# Building a Nanobody Interface on a Lamin Tail-like Protein

The target is a Lamin tail-like protein from Nocardia, and the sequence shown may be just one domain of it.

Target sequence: MLAAPAQASTPGACLVIENNTRGTVRIIVENYEYKGTTRDIPASAHSFVDHADGRHLVTHDGSWKLTAPRGTWRYNAEQNWGGQCNGTWAYTVG

The binder is a nanobody, numbered like the target by simple position along the chain. Starting sequence: DVQLVESGGGLVQPGGSLRLSCAASGRTFSDYSFGWFRQAPGKAREFVVAIDDDGYTADAVSLEGRFTISRDNAKNTVYLQINSLRPEDTAVYYCASSLDKLELYPPGESRFDYWGQGTLVTVSS

A model of the two together, with the target as the first chain:
């Protein structure tokens, strides 16, 4: 088990799906709390991955699964969405 | 079970380049995803780059593309190429592995089951 530095809190990064295609991208998010929710992301738009109650899902939250077209992950420590997130993991389709 | 051993760390000058190696032992190297992380003194361990079994990679925006991961399945070895070294790159660099594919989950620290002991890179100013 790896430990965080003593002076740092480690809230997780938010999870964002970015649609960099010209069409609509459909995703499904499943987690421990519910069977998946289908979302359609318009071209050039993004969507947070959220809990059923609307809170942003972060990398520390329990088991979850993303079903999406093939894409790639990129981490941005400075993308905090007005302080709602401690960095962002972005999954980009296209 | 996978065992990972990093090598190639050392003292380098700013602006230089360095290649780290991660030798993996155990079964089915070609099925694993690998990541590189680093930890500077007094800081949290941070994500650097990762590569899955299909060769897809993930990276960090703040590192500006100076870090490139690659894998050689014939040699059971993962590499980290570090270019344009800066003093802030001074850290212990860790290799990590997982059976999970990168596209399903972000390759954060908690995704990786097996970790090496690390290799120290010092960039003198």

Every structure and every verdict on binding in this talk is computed: the outcomes reflect how good an interface is predicted to be, and no experiment stands behind them.

## 1. Ala58 to Val with Glu103 to Leu

The variant carrying Ala58 to Val and Glu103 to Leu is predicted to show far weaker binding than the working design, which here is the starting nanobody. So the starting nanobody stays.

Ala58 sits in CDR2, where its small side chain rests against the target's Trp73. Glu103, in CDR3, forms a salt bridge with the target's Arg70 and also touches Tyr91. With both substitutions in place, the model no longer settles on a reliable placement, so there are no new contacts to read. Leucine cannot form a salt bridge, and that loss may contribute. But the two changes arrive together, and we cannot say which one does the damage.

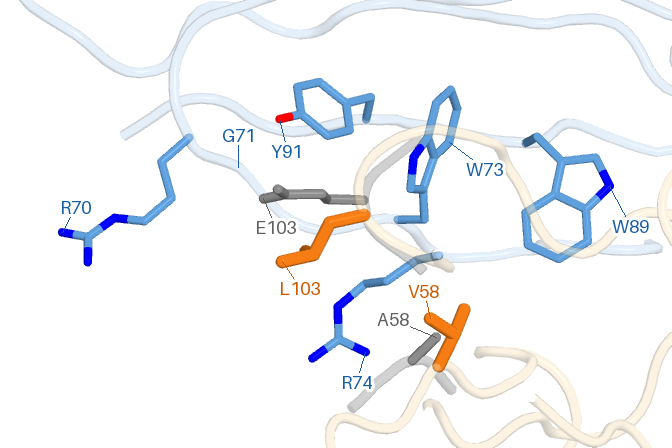
Ala58 to Val and Glu103 to Leu, with the old side chains in gray, the new ones in orange and target residues including Arg70, Trp73 and Tyr91 in blue. In every panel, a dashed line is a polar contact in that particular model; the text follows the consensus of the predictions, so the two can differ.

## 2. Thr57 to Asn

If the binder takes on Thr57 to Asn, its predicted engagement with the target is largely preserved. The result is about level, and the working design does not change.

Position 57 is in CDR2, next to Ala58. Threonine makes only light contact with the target's Thr72 and Trp73, and asparagine does the same. Elsewhere, the binder's Glu103 loses its contact with the target's Tyr91, apparently at little cost. Both side chains are small, polar and uncharged, which probably explains why the swap matters so little.

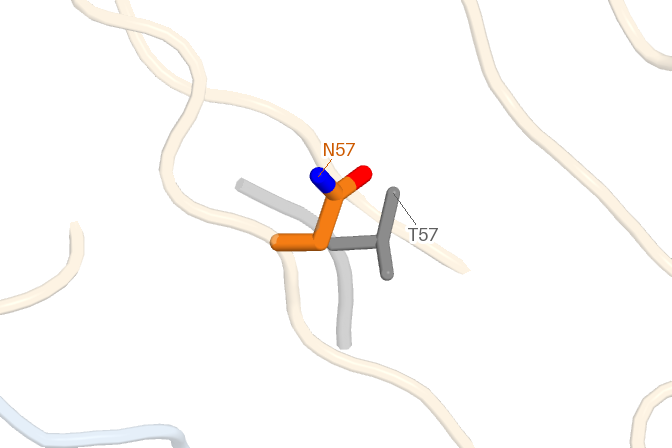
Thr57 to Asn in close-up, with no target residue near enough to be drawn.

## 3. Ser110 to Thr

With Ser110 to Thr in place, predicted binding stays about level, and the starting nanobody remains the working design.

Ser110 lies in the later part of CDR3. It has no steady contact with the target, and neither does the threonine that replaces it. The two residues are also close relatives: both carry a hydroxyl group, and threonine is only slightly larger. A conservative change at a position that does not steadily touch the target would be expected to do little, and that is what we see.

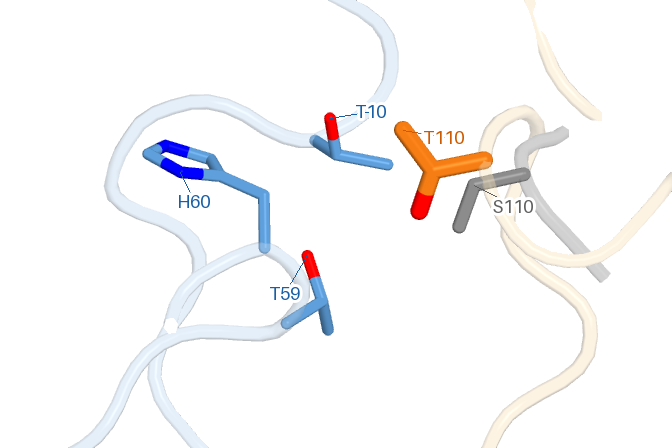
Ser110 to Thr, shown with the target's Thr10, Thr59 and His60.

## 4. Gly108 to Pro

Consider Gly108 to Pro, which is predicted to worsen binding by a wide margin. The working design stays as it is.

Gly108 follows two prolines in CDR3, Pro106 and Pro107. Having no side chain, it makes only slight contact with the target's Trp89. Once proline takes its place, the predicted complex loses its dependable pose. Glycine is the most flexible residue and proline the most rigid, so a plausible reading is that a third consecutive proline keeps the loop from adopting the shape it needs. The contacts themselves cannot confirm that.

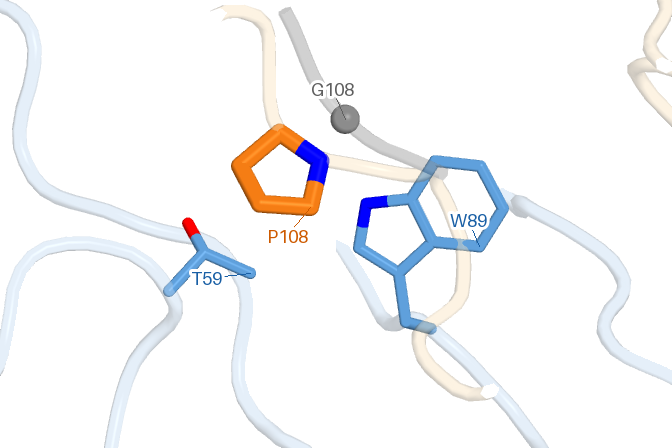
Gly108 to Pro, with the variant laid onto the earlier design's pose beside the target's Thr59 and Trp89.

## 5. Tyr56 to Trp with Pro106 to Phe

Outcome of Tyr56 to Trp plus Pro106 to Phe: the complex with the target is strongly destabilized, according to the prediction. The starting nanobody is kept once more.

Tyr56 is a CDR2 residue lying against the target's Arg70. Pro106, in CDR3, touches three of the target's tryptophans: Trp64, Trp73 and Trp89. Both substitutions bring in a bulky aromatic side chain, and the model then finds no placement it can trust. The added bulk may be hard to fit, particularly where Pro106 already has close neighbors, but this pair alone does not tell us which position is responsible.

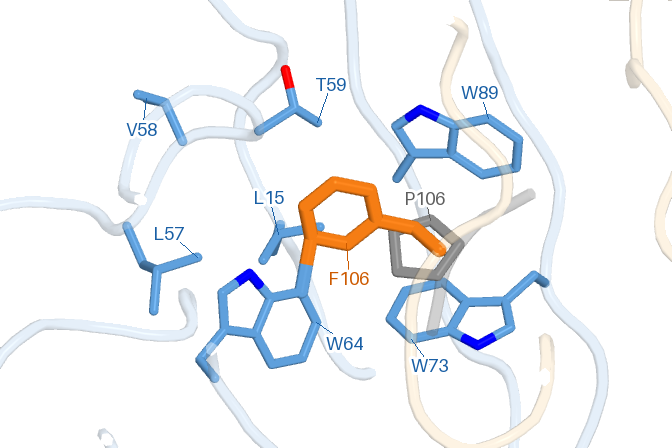
Pro106 to Phe among target residues including Trp64, Trp73 and Trp89.

## 6. Tyr56 to Asp with Glu103 to Arg

The variant with Tyr56 to Asp and Glu103 to Arg is predicted to show stronger binding than the working design. It becomes the new working design.

Before the change, the binder's Tyr56 rests on the target's Arg70, while Glu103 forms a salt bridge with that same arginine and touches Tyr91. Afterwards Asp56 makes a salt bridge with Arg70, and Arg103 has only light contacts with Leu66, Arg70, Trp73 and Tyr91. Nearby, the binder's Leu104 gains a backbone-to-backbone hydrogen bond with the target's Leu66, and Tyr105 now lies against Lys65. A negative charge at position 56 suits a positively charged arginine, so Asp56 may well help. Still, the substitutions come as a pair, and neither can claim the gain alone.

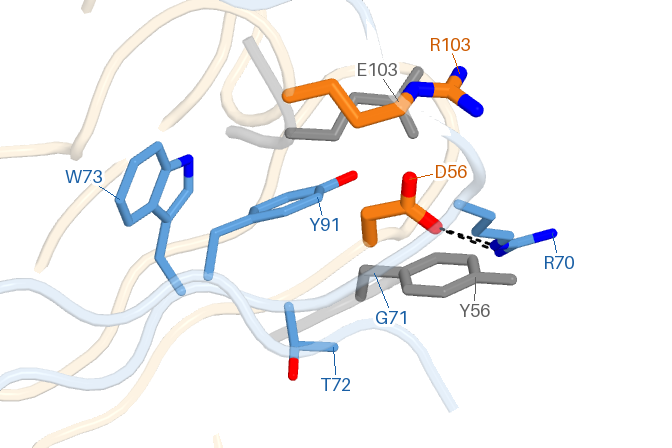
Tyr56 to Asp and Glu103 to Arg, with target residues including Arg70, Trp73 and Tyr91.

## 7. Leu104 to Val

If the new working design takes on Leu104 to Val, its predicted engagement is roughly preserved. The variant is not carried forward.

Leu104 is in CDR3, and its listed contact is the backbone hydrogen bond to the target's Leu66. Valine loses that bond but rests against the target's Lys65 instead. One contact goes and another arrives, which may be why the overall result hardly moves. Both side chains are greasy and of modest size, so the chemistry on offer changes little.

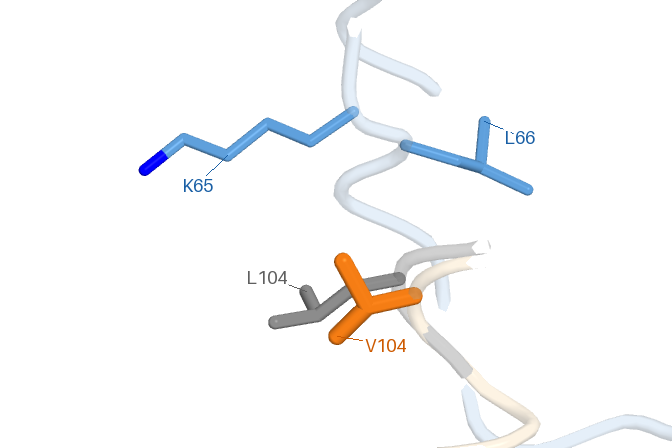
Leu104 to Val beside the target's Lys65 and Leu66.

## 8. Leu104 to Trp

With Leu104 to Trp in place, predicted binding rises, and this variant becomes the working design.

The position is the same as in the last variant, but the side chain is much larger. Trp104 lies against the target's Lys65 and also keeps the backbone hydrogen bond with Leu66, so it has both contacts where valine has only one. In addition, the binder's Pro106 now reaches the target's Leu15. A broad aromatic surface can sit favorably against a lysine side chain, and that is a reasonable explanation for the gain. Because this is a single substitution, the improvement belongs to position 104.

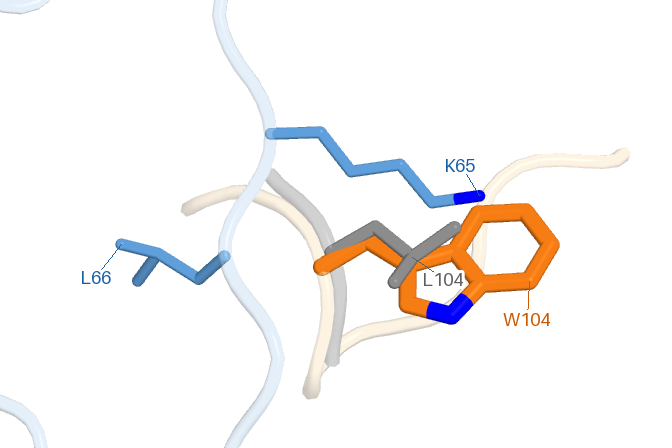
Leu104 to Trp beside the target's Lys65 and Leu66.

## 9. Arg103 to Leu

Consider Arg103 to Leu, which is predicted to worsen binding. The Trp104 design remains the working design.

Arg103, in CDR3, has slight contacts with the target's Leu66, Ala68, Pro69 and Tyr91. Leucine also touches lightly, now at Trp73 and Tyr91. The substitution removes a positive charge and leaves a shorter, nonpolar side chain. This position may favor the charge, but such faint contacts do not really explain the loss.

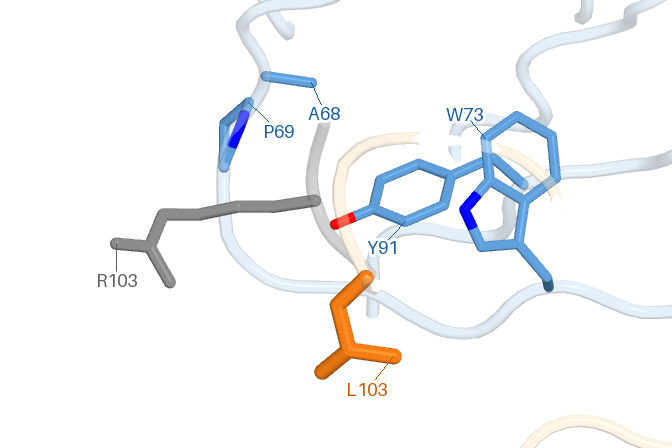
Arg103 to Leu, with the target's Ala68, Pro69, Trp73 and Tyr91.

## 10. Arg103 to Phe

Outcome of Arg103 to Phe: a predicted destabilization of the complex with the target. The working design stays put.

This one is instructive, because phenylalanine makes a firmer contact than arginine did, resting directly on the target's Tyr91. Elsewhere, the binder's Asp59 loses its backbone-to-backbone hydrogen bond with the target's Trp73. That loss may be part of the story, as may the missing positive charge. Either way, an aromatic contact with Tyr91 does not appear to make up the difference.

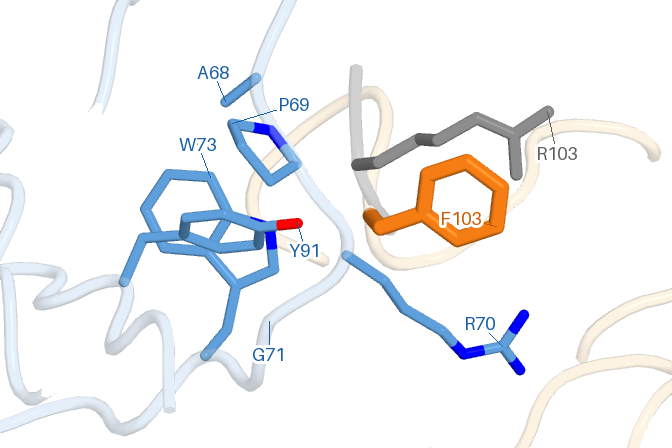
Arg103 to Phe, with target residues including Ala68, Trp73 and Tyr91.

## 11. Pro107 to Gly

The variant with Pro107 to Gly is expected, on the model's prediction, to bind much more weakly than the working design, which is therefore retained.

Pro107 is the second of the CDR3 prolines, and it rests against the target's Trp73 and Trp89. Glycine brings no side chain to replace that contact, and the model no longer gives a pose to rely on. Losing nonpolar surface beside two tryptophans is a likely cause. Glycine's extra flexibility could add to the problem, though the prediction does not separate the two effects.

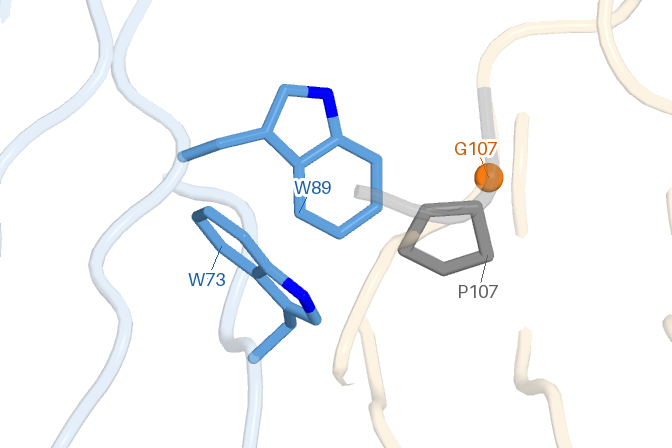
Pro107 to Gly, with the variant laid onto the earlier design's pose beside the target's Trp73 and Trp89.

## 12. Arg103 to Tyr

If the binder takes on Arg103 to Tyr, its predicted engagement with the target is impaired. The working design is unchanged.

Tyrosine behaves much like phenylalanine here: it rests on the target's Tyr91, while arginine's light contacts with Leu66, Ala68 and Pro69 are no longer listed. Tyrosine adds a polar hydroxyl group, yet the result is still worse. Leucine, phenylalanine and tyrosine all lack arginine's positive charge, and all three fall short, so charge remains a reasonable, if unproven, explanation.

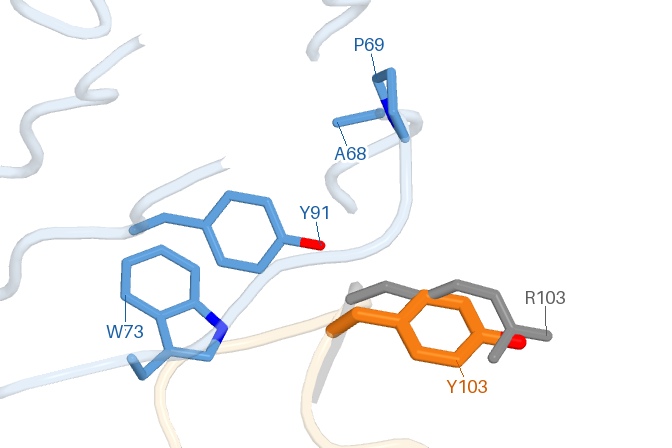
Arg103 to Tyr, with the target's Ala68, Pro69, Trp73 and Tyr91.

## 13. Asp59 to Ser

With Asp59 to Ser in place, predicted binding stays about level, and the Trp104 design is kept.

Asp59, in CDR2, forms a salt bridge with the target's Arg74, and its backbone hydrogen-bonds with the backbones of Trp73 and Tyr75. Serine has no charge, so the salt bridge goes, while both backbone bonds remain. The binder's Val61 also picks up a contact with the target's Tyr75. The surviving backbone bonds probably matter more here than the salt bridge does.

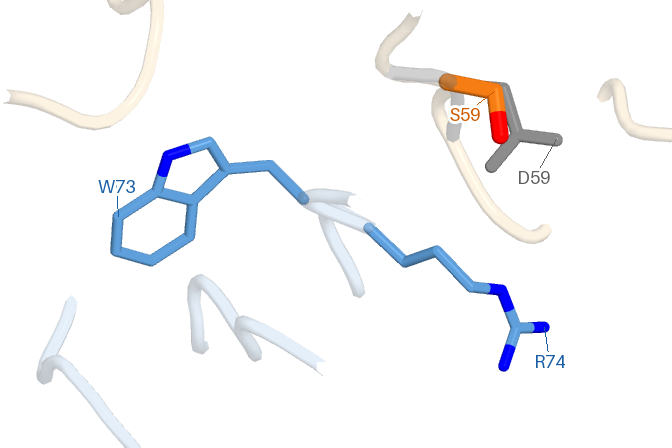
Asp59 to Ser beside the target's Trp73 and Arg74.

## 14. Ala58 to Trp

Consider Ala58 to Trp, which is predicted to worsen binding severely. The working design holds.

We are back at the CDR2 alanine that rests on the target's Trp73, and this time the position is changed alone. Tryptophan is far larger than alanine, and the model cannot place the variant with any confidence. The simplest inference is size: there seems to be too little room for a big side chain. That fits the earlier failure with valine, although there Glu103 was changed as well.

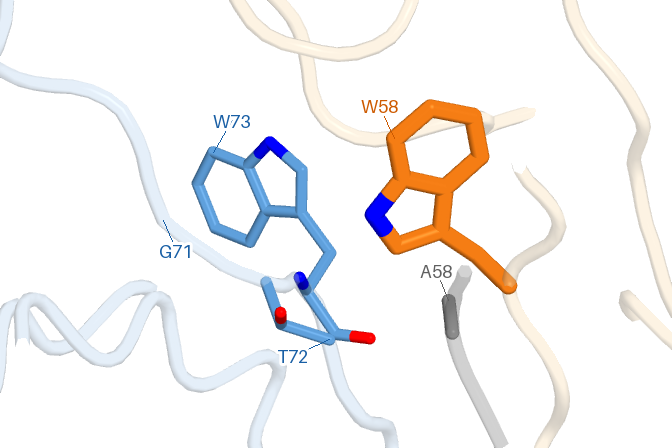
Ala58 to Trp, with the target's Gly71, Thr72 and Trp73.

## 15. Pro106 to Val

Outcome of Pro106 to Val: the predicted complex is strongly destabilized, and the working design stays.

In this design the binder's Pro106 touches the target's Leu15, Trp64, Trp73 and Trp89. Valine is also nonpolar and similar in size, yet the reliable pose disappears. Nonpolar character alone therefore seems not to be enough. Proline's rigid ring may help hold the loop in shape, though with no trusted pose for the variant that stays an inference.

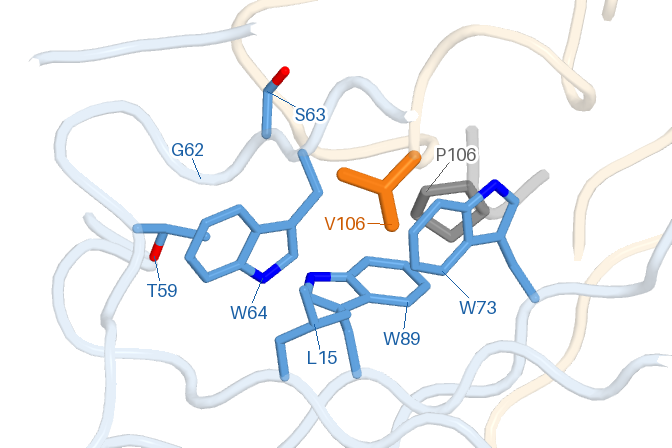
Pro106 to Val among target residues including Leu15, Trp64, Trp73 and Trp89.

## 16. Arg103 to Phe with Tyr105 to Arg

The variant with Arg103 to Phe and Tyr105 to Arg is predicted to show weaker binding than the working design, so it is set aside.

Phe103 again rests on the target's Tyr91. At position 105, also in CDR3, the original tyrosine lies against Trp64 and Lys65, its side chain hydrogen-bonds to the backbone of Trp64, and its own backbone bonds to Trp73. Arginine keeps the Trp64 contact and the backbone bond, but loses the side-chain bond and the contact with Lys65. Two positive charges would be expected to repel, which may count against arginine near that lysine. However, Arg103 to Phe is already unfavorable alone, so the share due to position 105 is unclear.

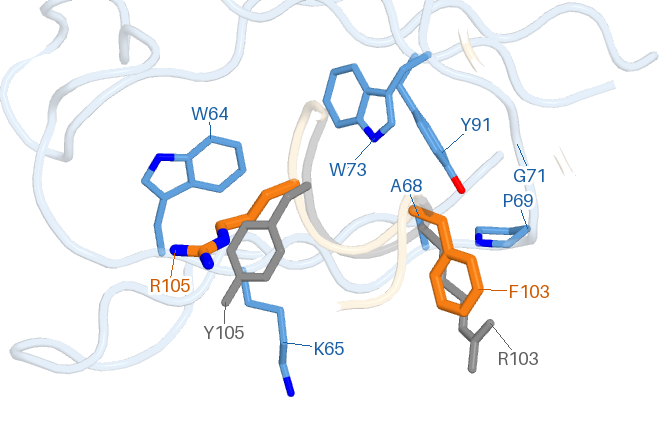
Arg103 to Phe and Tyr105 to Arg, with target residues including Trp64, Lys65 and Tyr91.

## 17. Gly108 to Phe

If the binder takes on Gly108 to Phe, its predicted engagement with the target is greatly enhanced. This variant becomes the working design.

Glycine at this CDR3 position has only a slight contact with the target's Trp89. Phenylalanine lies against Thr59, Trp64 and Trp89. Other contacts appear too: the binder's Asp54 makes a backbone hydrogen bond to Arg70, Asp56 rests on Arg70 besides its salt bridge, and Arg103 settles against Ala68. A large aromatic side chain is well suited to a surface rich in tryptophan, which likely accounts for much of the gain. Position 108 evidently does not need glycine, even though proline fails there.

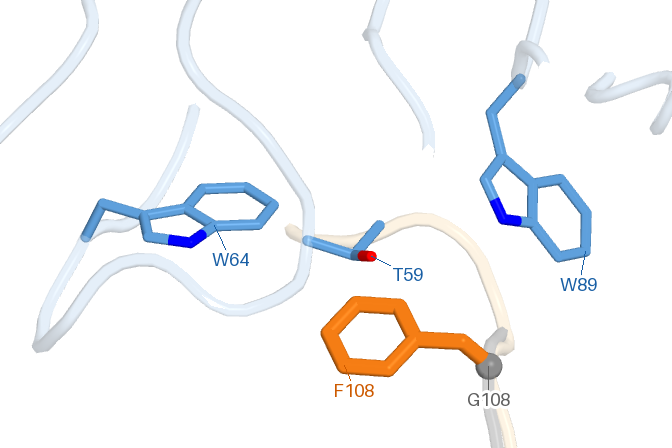
Gly108 to Phe beside the target's Thr59, Trp64 and Trp89.

## 18. Asp59 to Glu with Arg103 to Lys

With Asp59 to Glu and Arg103 to Lys in place, predicted binding stays about level. The Phe108 design remains the working design.

Glu59 keeps the backbone bonds with the target's Trp73 and Tyr75 but loses the salt bridge with Arg74, despite carrying the same charge as aspartate. Lys103 still rests on Ala68, as arginine does, and the binder's Val61 gains a contact with Tyr75. Lysine preserves the positive charge at 103, which may be why this variant avoids the losses seen with leucine, phenylalanine and tyrosine. Since two positions change together, that reading is tentative.

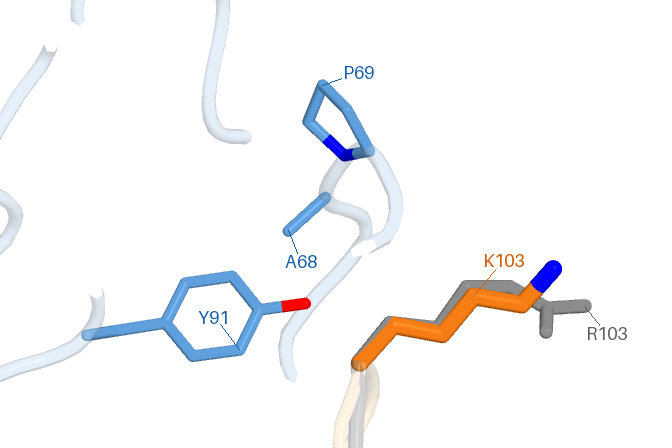
Arg103 to Lys, with the target's Ala68, Pro69 and Tyr91.

## 19. Pro106 to Leu

Consider Pro106 to Leu, which is predicted to worsen binding by a large margin. The working design is not replaced.

Proline's contacts are again with the target's Leu15, Trp64, Trp73 and Trp89. Leucine is nonpolar and somewhat larger, and once more no dependable pose emerges. Valine and leucine both fail here as single substitutions, so grease in general does not seem to substitute for proline.

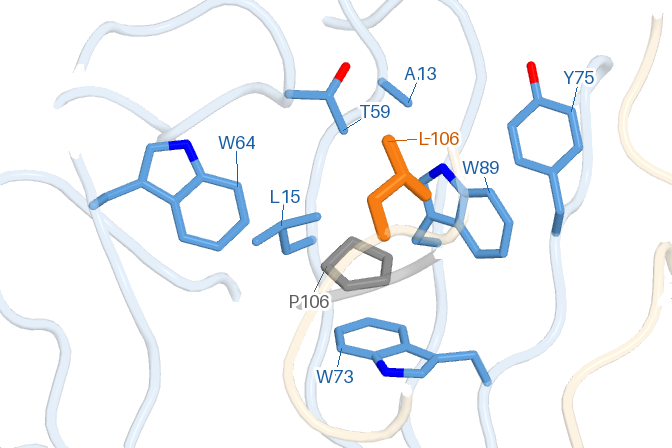
Pro106 to Leu, with the variant laid onto the earlier design's pose among target residues including Leu15, Trp64, Trp73 and Trp89.

## What this target wants from a binder

The best design overall is the Phe108 variant. It differs from the starting nanobody by Tyr56 to Asp, Glu103 to Arg, Leu104 to Trp and Gly108 to Phe, and it is predicted to bind far better.

Final sequence: DVQLVESGGGLVQPGGSLRLSCAASGRTFSDYSFGWFRQAPGKAREFVVAIDDDGDTADAVSLEGRFTISRDNAKNTVYLQINSLRPEDTAVYYCASSLDKLRWYPPFESRFDYWGQGTLVTVSS

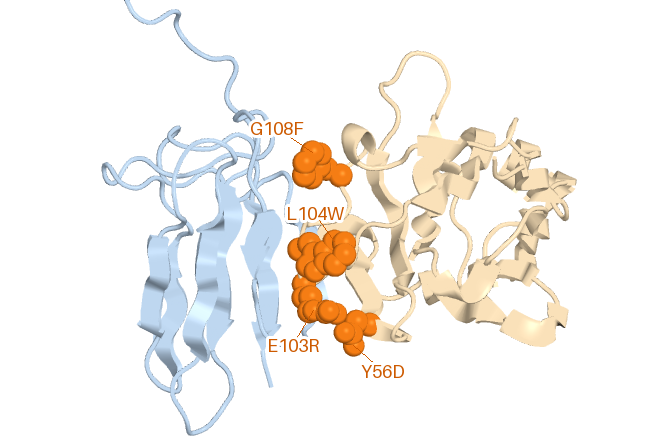
The whole final complex, with the target in pale blue, the binder in pale orange and the side chains that differ from the start as orange spheres.

The predictions favor a CDR3 that covers the target's tryptophans with nonpolar and aromatic surface. Proline is preferred at 106, where valine and leucine each fail alone, and at 107, where glycine fails. Position 108 favors a large aromatic such as phenylalanine, while proline there is best avoided. At 104, tryptophan is favored beside Lys65, and leucine and valine are roughly equal to each other.

In CDR2, position 58 should stay small: tryptophan fails alone, and valine fails in company with another change. Aspartate at 56 pairs sensibly with the target's Arg70, though its benefit was seen only together with Arg103. At 103, the predictions favor arginine over leucine, phenylalanine or tyrosine, and lysine looks acceptable, although the contacts never fully explain why.

Some positions are forgiving. Asp59 can become serine without clear loss, so its backbone bonds seem to matter more than its salt bridge. Thr57 to Asn and Ser110 to Thr also change little. Tyr105 makes several contacts and is sensibly kept, but it was never tested alone.